The target is a bacterial PadR family transcriptional regulator.

Target sequence: MLEVHMPADALPKLTPEQAEMLVLSVLAEGPSYGYAISKSVAARSGGMFSMGPAKLYPMLARLEKQGLISPSWEVVRAEGAGEGSTGRRRKWYTLSDRGRHRLGQHVAAHRRFTSLIDSFIAPREGLPA

Starting minibinder sequence: DLEKYRKYFTEEEFAEFKRVTAILEAVYALMKADPDITDEEIAALSEPADEFFDKYADRFAKQ

Structure prediction before any mutation:
């Protein structure tokens, strides 16, 4: 098993399309919010990719305006809060039908790209891709 | 890098964008350091950022 512990300046960076695909993929598994999305990307990539607030929140705003994710505001309260607590709102996102379609387009494009590259680098003697 | 968004904001709006982004980074650091922080506490700390991105979502849509 290869554990990726390369220096940060040597790690590959996601293209904008790849970053969007990862975020939409997390939301395809269920509603979530910014920190949870960021945590999921970091955990599932073994820390290879980081989606901090400076990158993530502008993307979430764009996806929302494009209708790819839908926001909802939910009131949260501390456990055991007394009757005097009004709670606070937390912004959640769900993947819309358009967002699910966009994710499918990303996956298909990724698979086509991978297949194209494989046809050039497959270990075949004397054959062009 | 926030600077690529500067052209979509006034100076005052961009300063607020930087401020709320720094708030979110501090909140993320706090959530990592304090597993007992409550959802209400997180929501309170994050509210200015959530409001900013909700208010200015269209500024990010073209990107």
């Amino acid at each position: 098993m290869l554990e990726v512990h390369m220096p940060a300046d040597a790690l590959p960076k996601l293209t904008p399309e790849q970053a969007e695909m990862l975020v939409l993929s997390v939301l395809a598994e269920g509603p979530s919010y910014g920190y949870a999305i960021s945590k999921s990307v970091a955990a599932r990539s073994g820390g290879m990719f980081s989606m901090g607030p400076a990158k993530l929140y502008p993307m979430l705003a764009r996806l929302e305006k494009q209708g790819l994710i839908s926001p909802s505001w939910e009131v949260v309260r501390a456990e055991g809060a007394g009757e005097g607590s009004t709670g606070r709102r937390r912004k959640w996102y769900t993947l819309s039908d358009r967002g699910r379609h966009r994710l499918g387009q990303h996956v298909a494009a990724h698979r086509r790209f991978t297949s194209l590259i494989d046809s050039f680098i497959a270990p075949r003697e004397g054959l062009p891709a | 890098d926030l600077e690529k968004y500067r052209k979509y904001f006034t100076e005052e709006e961009f300063a607020e964008f930087k401020r709320v982004t720094a708030i979110l980074e501090a909140v993320y650091a706090l959530m990592k350091a304090d597993p007992d922080i409550t959802d209400e506490e997180i929501a309170a700390l994050s509210e200015p950022a959530d409001e900013f991105f909700d208010k200015y979502a269209d500024r990010f849509a073209k990107q």

All structures and changes in binding described here come from computation, not measurement.

## Mutant 1: L24M

Per the model, L24M probably lowers affinity for the target. In binder helix 2, L24 rests against target P53 and Y57, and methionine keeps both partners. However, binder Y28 loses its hydrogen bond to the target G34 backbone, and binder E40 loses contact with target V76. The branched, less flexible leucine may seat the helix better. The starting design remains the template.

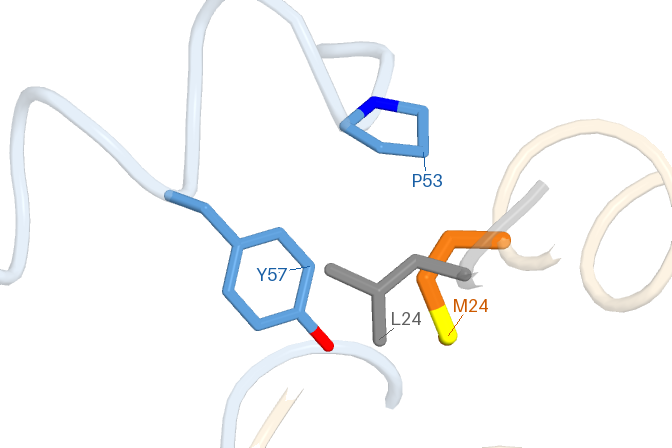
L24M beside target P53 and Y57, with the old side chain in gray, the new one in orange and target residues in blue. Each close-up shows one of several predicted models, with close polar atoms joined by dashes; only those that persist from model to model count as bonds in the text.

## Mutant 2: F17H

Predicted engagement of the target by the F17H variant wanes sharply. F17, in helix 2, lies against target P58, whereas histidine finds no steady partner. Binder L2 also loses target A54, and binder D39 gives up packing against target R90 while gaining a hydrogen bond to Y33. The smaller, more polar ring is probably a poor match for the nonpolar proline.

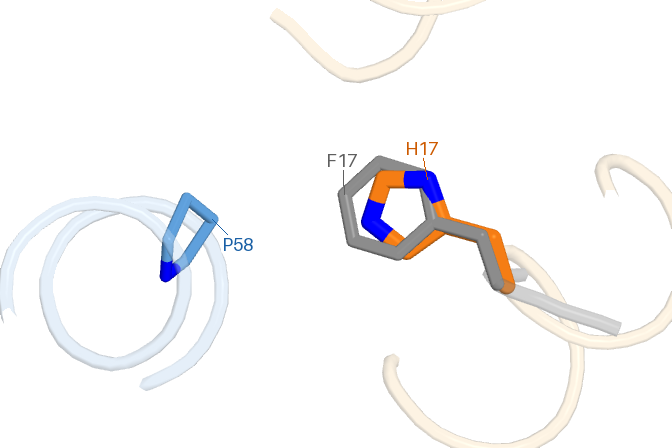
F17H shown with target P58.

## Mutant 3: A57D

In essence, A57D pushes computed binding steeply downward. Binder A57, in helix 3, only grazes target A61 and K65, yet with aspartate the binder cannot be reliably placed. The site may lack the room or the access to water that a carboxylate needs.

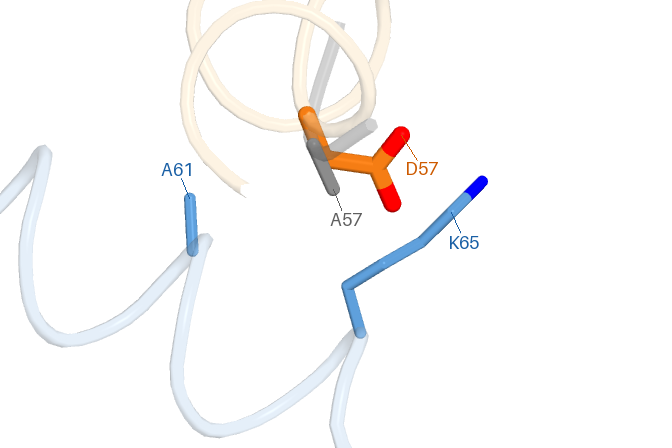
A57D shown with target A61 and K65.

## Mutant 4: L24D

According to the model, L24D probably lowers affinity by a wide margin. The leucine that covers target P53 and Y57 is gone, and no dependable complex emerges. Burying a charge against these rings is likely to be costly, consistent with a greater loss than for the nonpolar methionine.

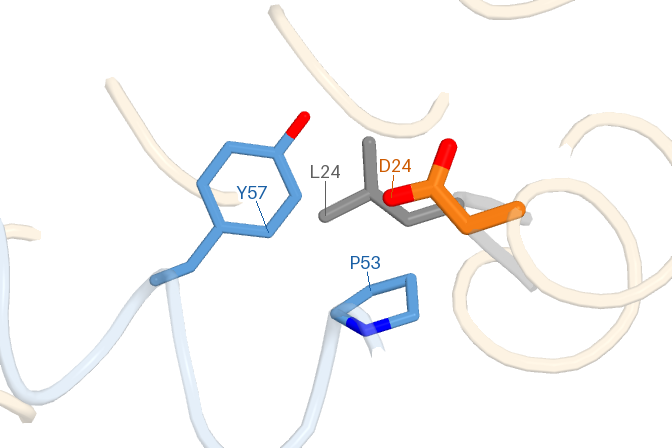
L24D shown with target P53 and Y57.

## Mutant 5: F60Y

Engagement by the F60Y variant is predicted to fall markedly. F60, in helix 3, contacts target P58, A61 and R62, while the mutant has no well-defined binding mode. Tyrosine adds only a hydroxyl, suggesting that the tip of the ring has little space or no suitable polar partner.

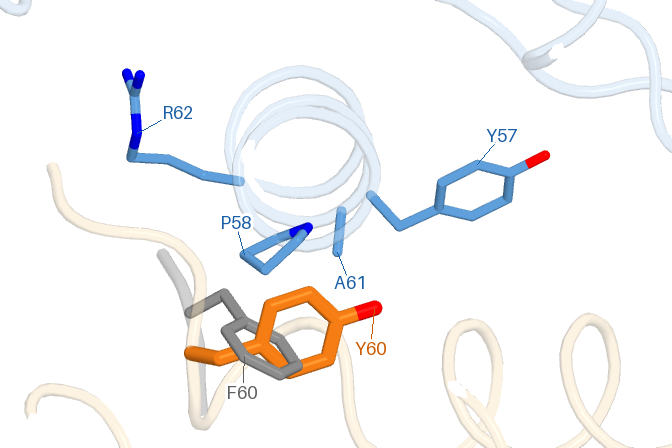
F60Y laid onto the template's pose, with target Y57, P58, A61 and R62.

## Mutant 6: K32E

Overall, K32E pushes predicted binding upward. The helix 2 lysine hardly reaches target Y35, whereas glutamate forms a hydrogen bond with it. A carboxylate is a good acceptor for a tyrosine hydroxyl, which may outweigh the loss of the contacts that binder D50 and D54 make with target W73. K32E is carried forward in the new template.

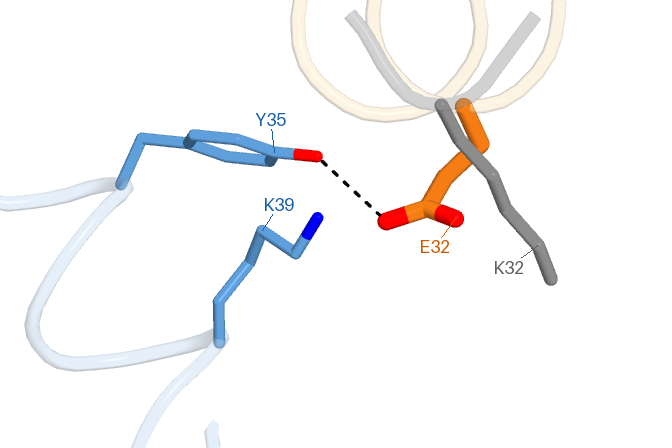
K32E shown with target Y35 and K39.

## Mutant 7: Y28T

The model indicates that Y28T probably lowers affinity greatly relative to the K32E template. Y28, in helix 2, hydrogen bonds to target Y57 and the backbone of G34 and Y35, and nestles among Y35, P53 and Y57. Threonine merely brushes P53, and the bond from binder E32 to target Y35 disappears too. New contacts, such as binder I42 with target Y35, apparently cannot compensate.

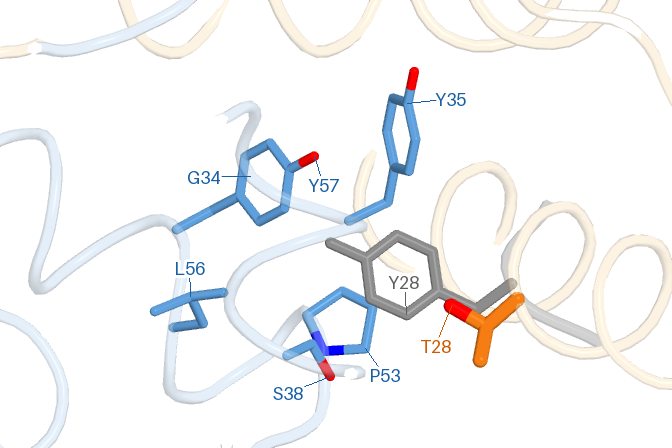
Y28T shown with target G34, Y35, S38, P53, L56 and Y57.

## Mutant 8: M31G

Modelled engagement by the M31G variant wanes. M31, in helix 2, leans on target Y35, which glycine scarcely contacts. Among other shifts, binder E32 loses its bond to Y35, and binder F17 loses target P58. Glycine removes nonpolar cover from the tyrosine and may also loosen the helix.

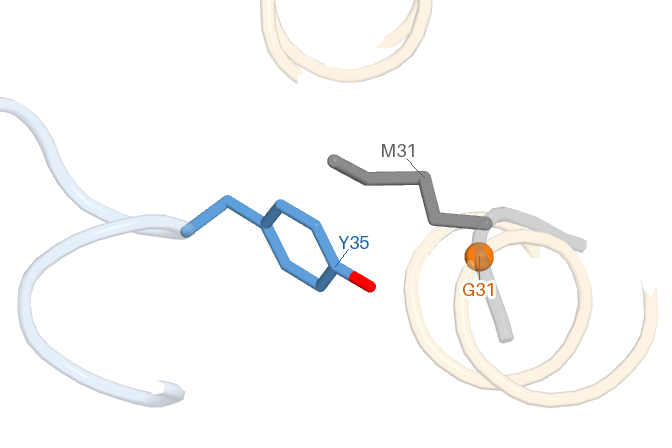
M31G shown with target Y35.

## Mutant 9: D39F

D39F drives predicted binding far downward. Binder D39, in helix 3, lies against target V76 and R90 and forms a salt bridge with the arginine. Phenylalanine still touches both residues but cannot pair with the charge, which points to the salt bridge as the important feature.

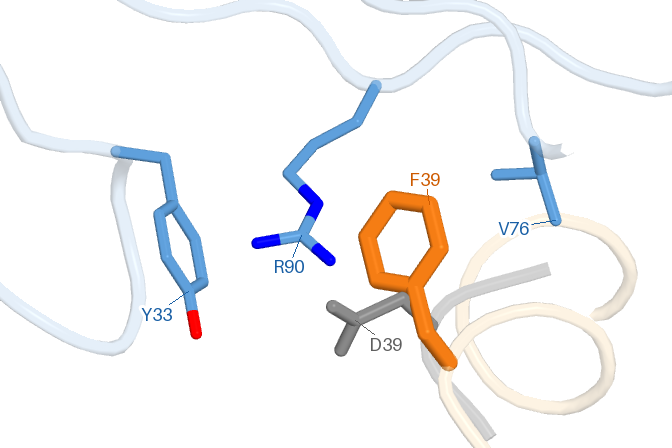
D39F shown with target Y33, V76 and R90.

## Mutant 10: E32P

Per the model, E32P probably reduces affinity. The hydrogen bond to target Y35 gives way to a marginal contact, and packing is lost between binder F17 and target P58 and between binder Y28 and target Y57. Proline has no side-chain acceptor and may distort helix 2. Added helix 3 contacts with target W73 and K91 do not appear to offset this.

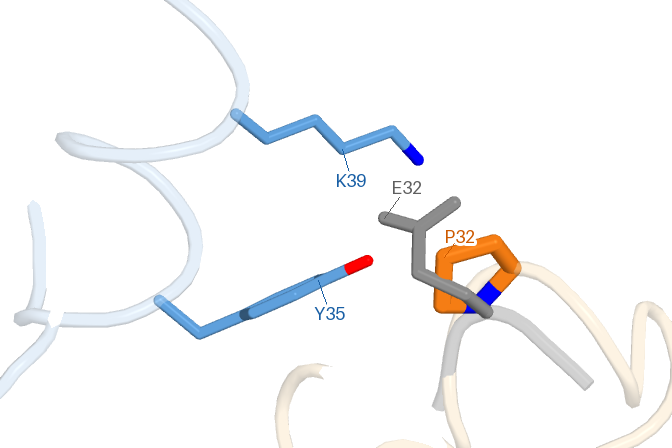
E32P shown with target Y35 and K39.

## Mutant 11: Y28S

Computed engagement by the Y28S variant drops steeply. Of the tyrosine's hydrogen bonds and ring contacts, only a faint touch on target P53 remains, and binder E32 again loses its bond to target Y35. As with threonine, a hydroxyl alone seems insufficient without the ring that supplies reach and surface.

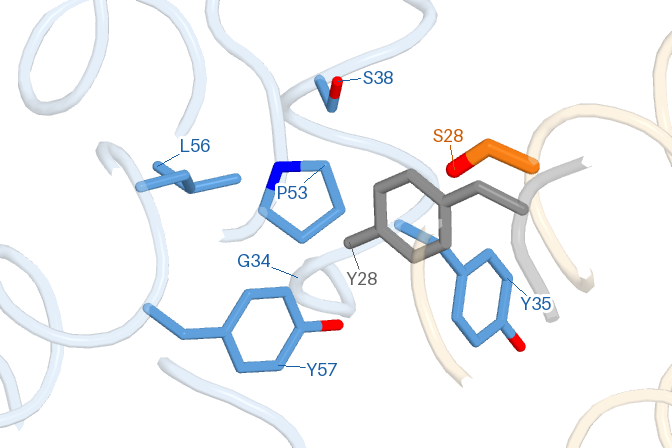
Y28S shown with target G34, Y35, S38, P53, L56 and Y57.

## Mutant 12: F53T

In short, F53T pushes expected binding strongly downward. Binder F53, in helix 3, sits against target Y57 and P58, and with threonine no trustworthy arrangement of the complex is found. The small, beta-branched residue probably leaves this patch uncovered and supports the helix less well.

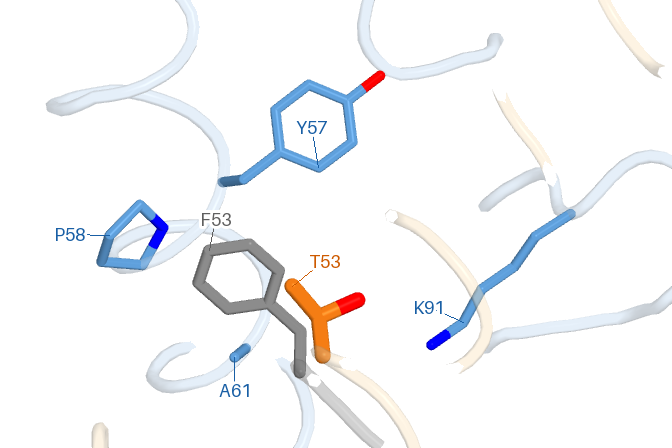
F53T shown with target Y57, P58, A61 and K91.

## Mutant 13: F53W

By the model's estimate, F53W probably lowers affinity severely. Tryptophan retains target Y57 and P58 and extends to target A61, but binder Y28 no longer lies against Y57. The larger ring may disturb the fit around that shared tyrosine. Together with F53T, this suggests a narrow size preference.

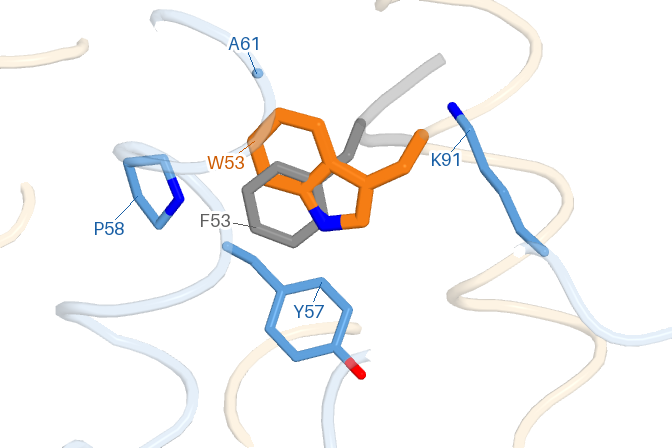
F53W shown with target Y57, P58, A61 and K91.

## Mutant 14: D54S

Predicted engagement by the D54S variant persists essentially unchanged. Binder D54, in helix 3, forms a salt bridge with target K91 but sits near the like charge of E64. Serine avoids that repulsion and hydrogen bonds to K91, so the gain and loss may cancel. The template keeps D54.

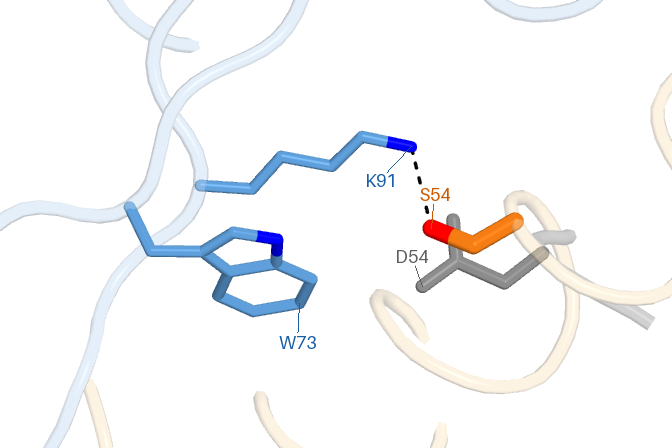
D54S shown with target W73 and K91.

## Mutant 15: D50G

D50G sends modelled binding sharply downward. In the template, D50 makes only glancing contact with target Y57, and the mutant cannot be positioned with confidence. So slight a contact does not explain the loss. Glycine may instead destabilize helix 3, which presents F53 and F60.

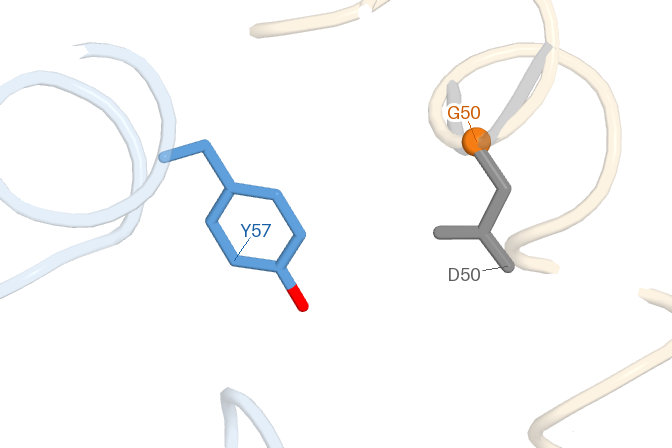
D50G laid onto the template's pose, with target Y57.

## Mutant 16: Y5R

The model suggests that Y5R probably weakens affinity. Both side chains reach from helix 1 to target P58, so the contacts leave the difference unexplained. An aromatic face may simply suit proline better than a flexible, charged chain does.

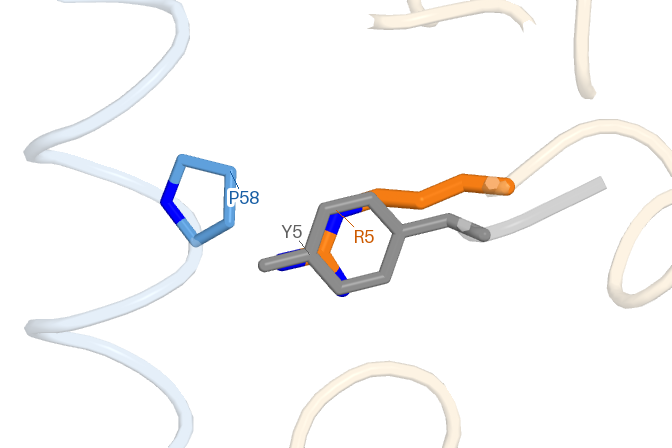
Y5R shown with target P58.

## Mutant 17: E40Y

Engagement by the E40Y variant is predicted to intensify. From helix 3, both residues contact target V76, R77, A78, G87 and R88. Tyrosine gives up the hydrogen bond to the A78 backbone, and binder T38 also loses touch with A78. The broad ring may cover this strand and loop surface well enough to outweigh those losses. E40Y joins K32E in the template.

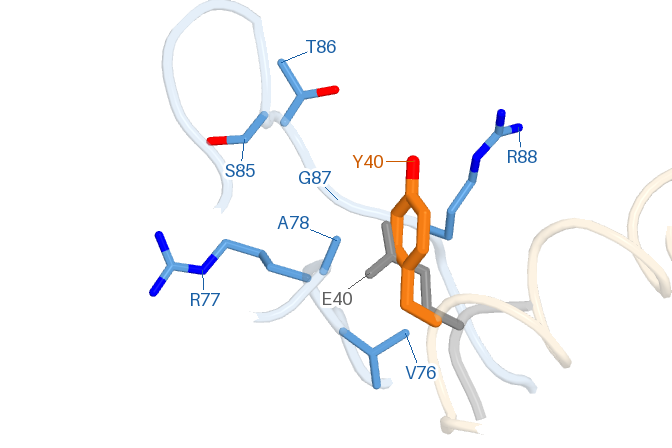
E40Y shown with target V76, R77, A78, S85, T86, G87 and R88.

## Mutant 18: D54E

On balance, D54E leaves computed binding about where it is in the K32E/E40Y template. The longer side chain exchanges the salt bridge with target K91 for one with R89 and no longer lies close to E64. As with serine, different polar contacts appear to serve similarly, and D54 is retained.

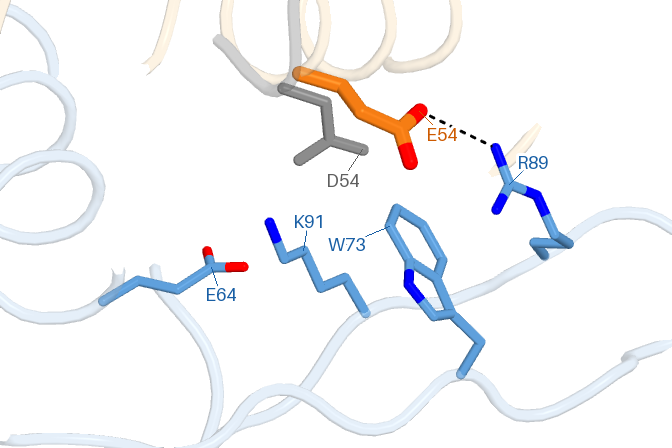
D54E shown with target E64, W73, R89 and K91.

## Mutant 19: D39E

Per the model, D39E probably does not alter affinity appreciably. Glutamate packs less against target R90 but preserves the salt bridge and the contact with V76. Binder E32 gains a salt bridge to target K39 without evident net benefit. Set beside D39F, this implies that charge matters more than length here. The mutation is not carried forward.

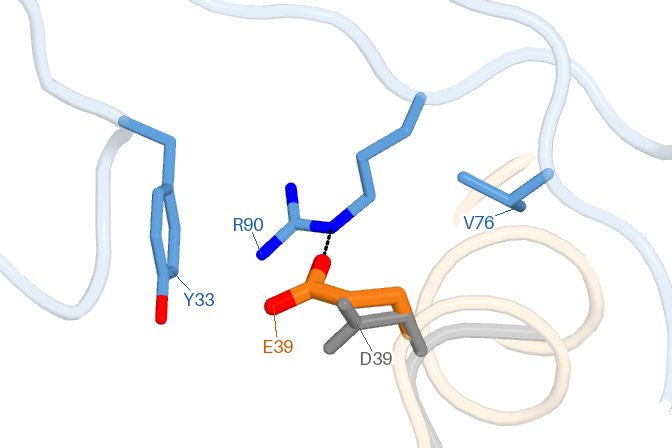
D39E shown with target Y33, V76 and R90.

## Final design and target preferences

The best design carries K32E and E40Y and is predicted to bind far better than the starting design, with a confidently modelled interface.

Final sequence: DLEKYRKYFTEEEFAEFKRVTAILEAVYALMEADPDITDYEIAALSEPADEFFDKYADRFAKQ

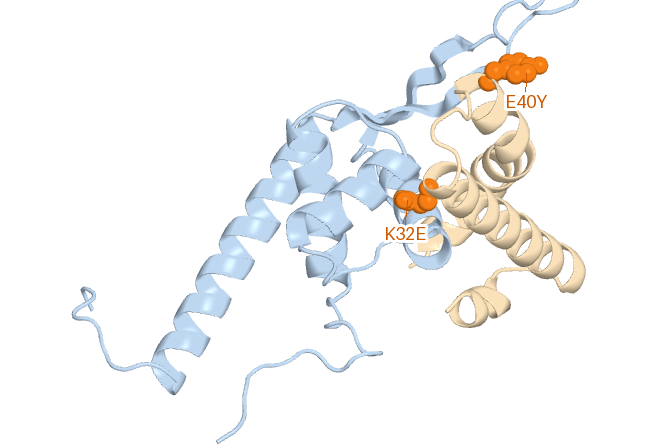
The final complex, with the target in pale blue, the binder in pale orange and the side chains introduced by K32E and E40Y as orange spheres.

The predictions favor closely fitted nonpolar side chains over the helical patch formed by target P53, Y57, P58 and A61. In the binder, this means leucine at 24, phenylalanine at 17, 53 and 60, and tyrosine at 5, with a small alanine at 57. Tyrosine at 28 appears central because it combines ring packing with hydrogen bonds to target Y57 and the G34 and Y35 backbone. Binder M31 and E32 are preferred beside target Y35, although in the final complex E32 rests against it without the earlier hydrogen bond.

Toward the target's strands and loops, the predictions favor an acidic residue at binder position 39 to pair with R90, and tyrosine at 40 to cover the surface around V76 and R88. Binder position 54 tolerates aspartate, glutamate or serine. The modelled outcomes argue against placing charged or more polar groups on the nonpolar patch, shrinking Y28, resizing F53, removing the charge at 39, or introducing glycine at 31 or 50 or proline at 32 in the binder's helices.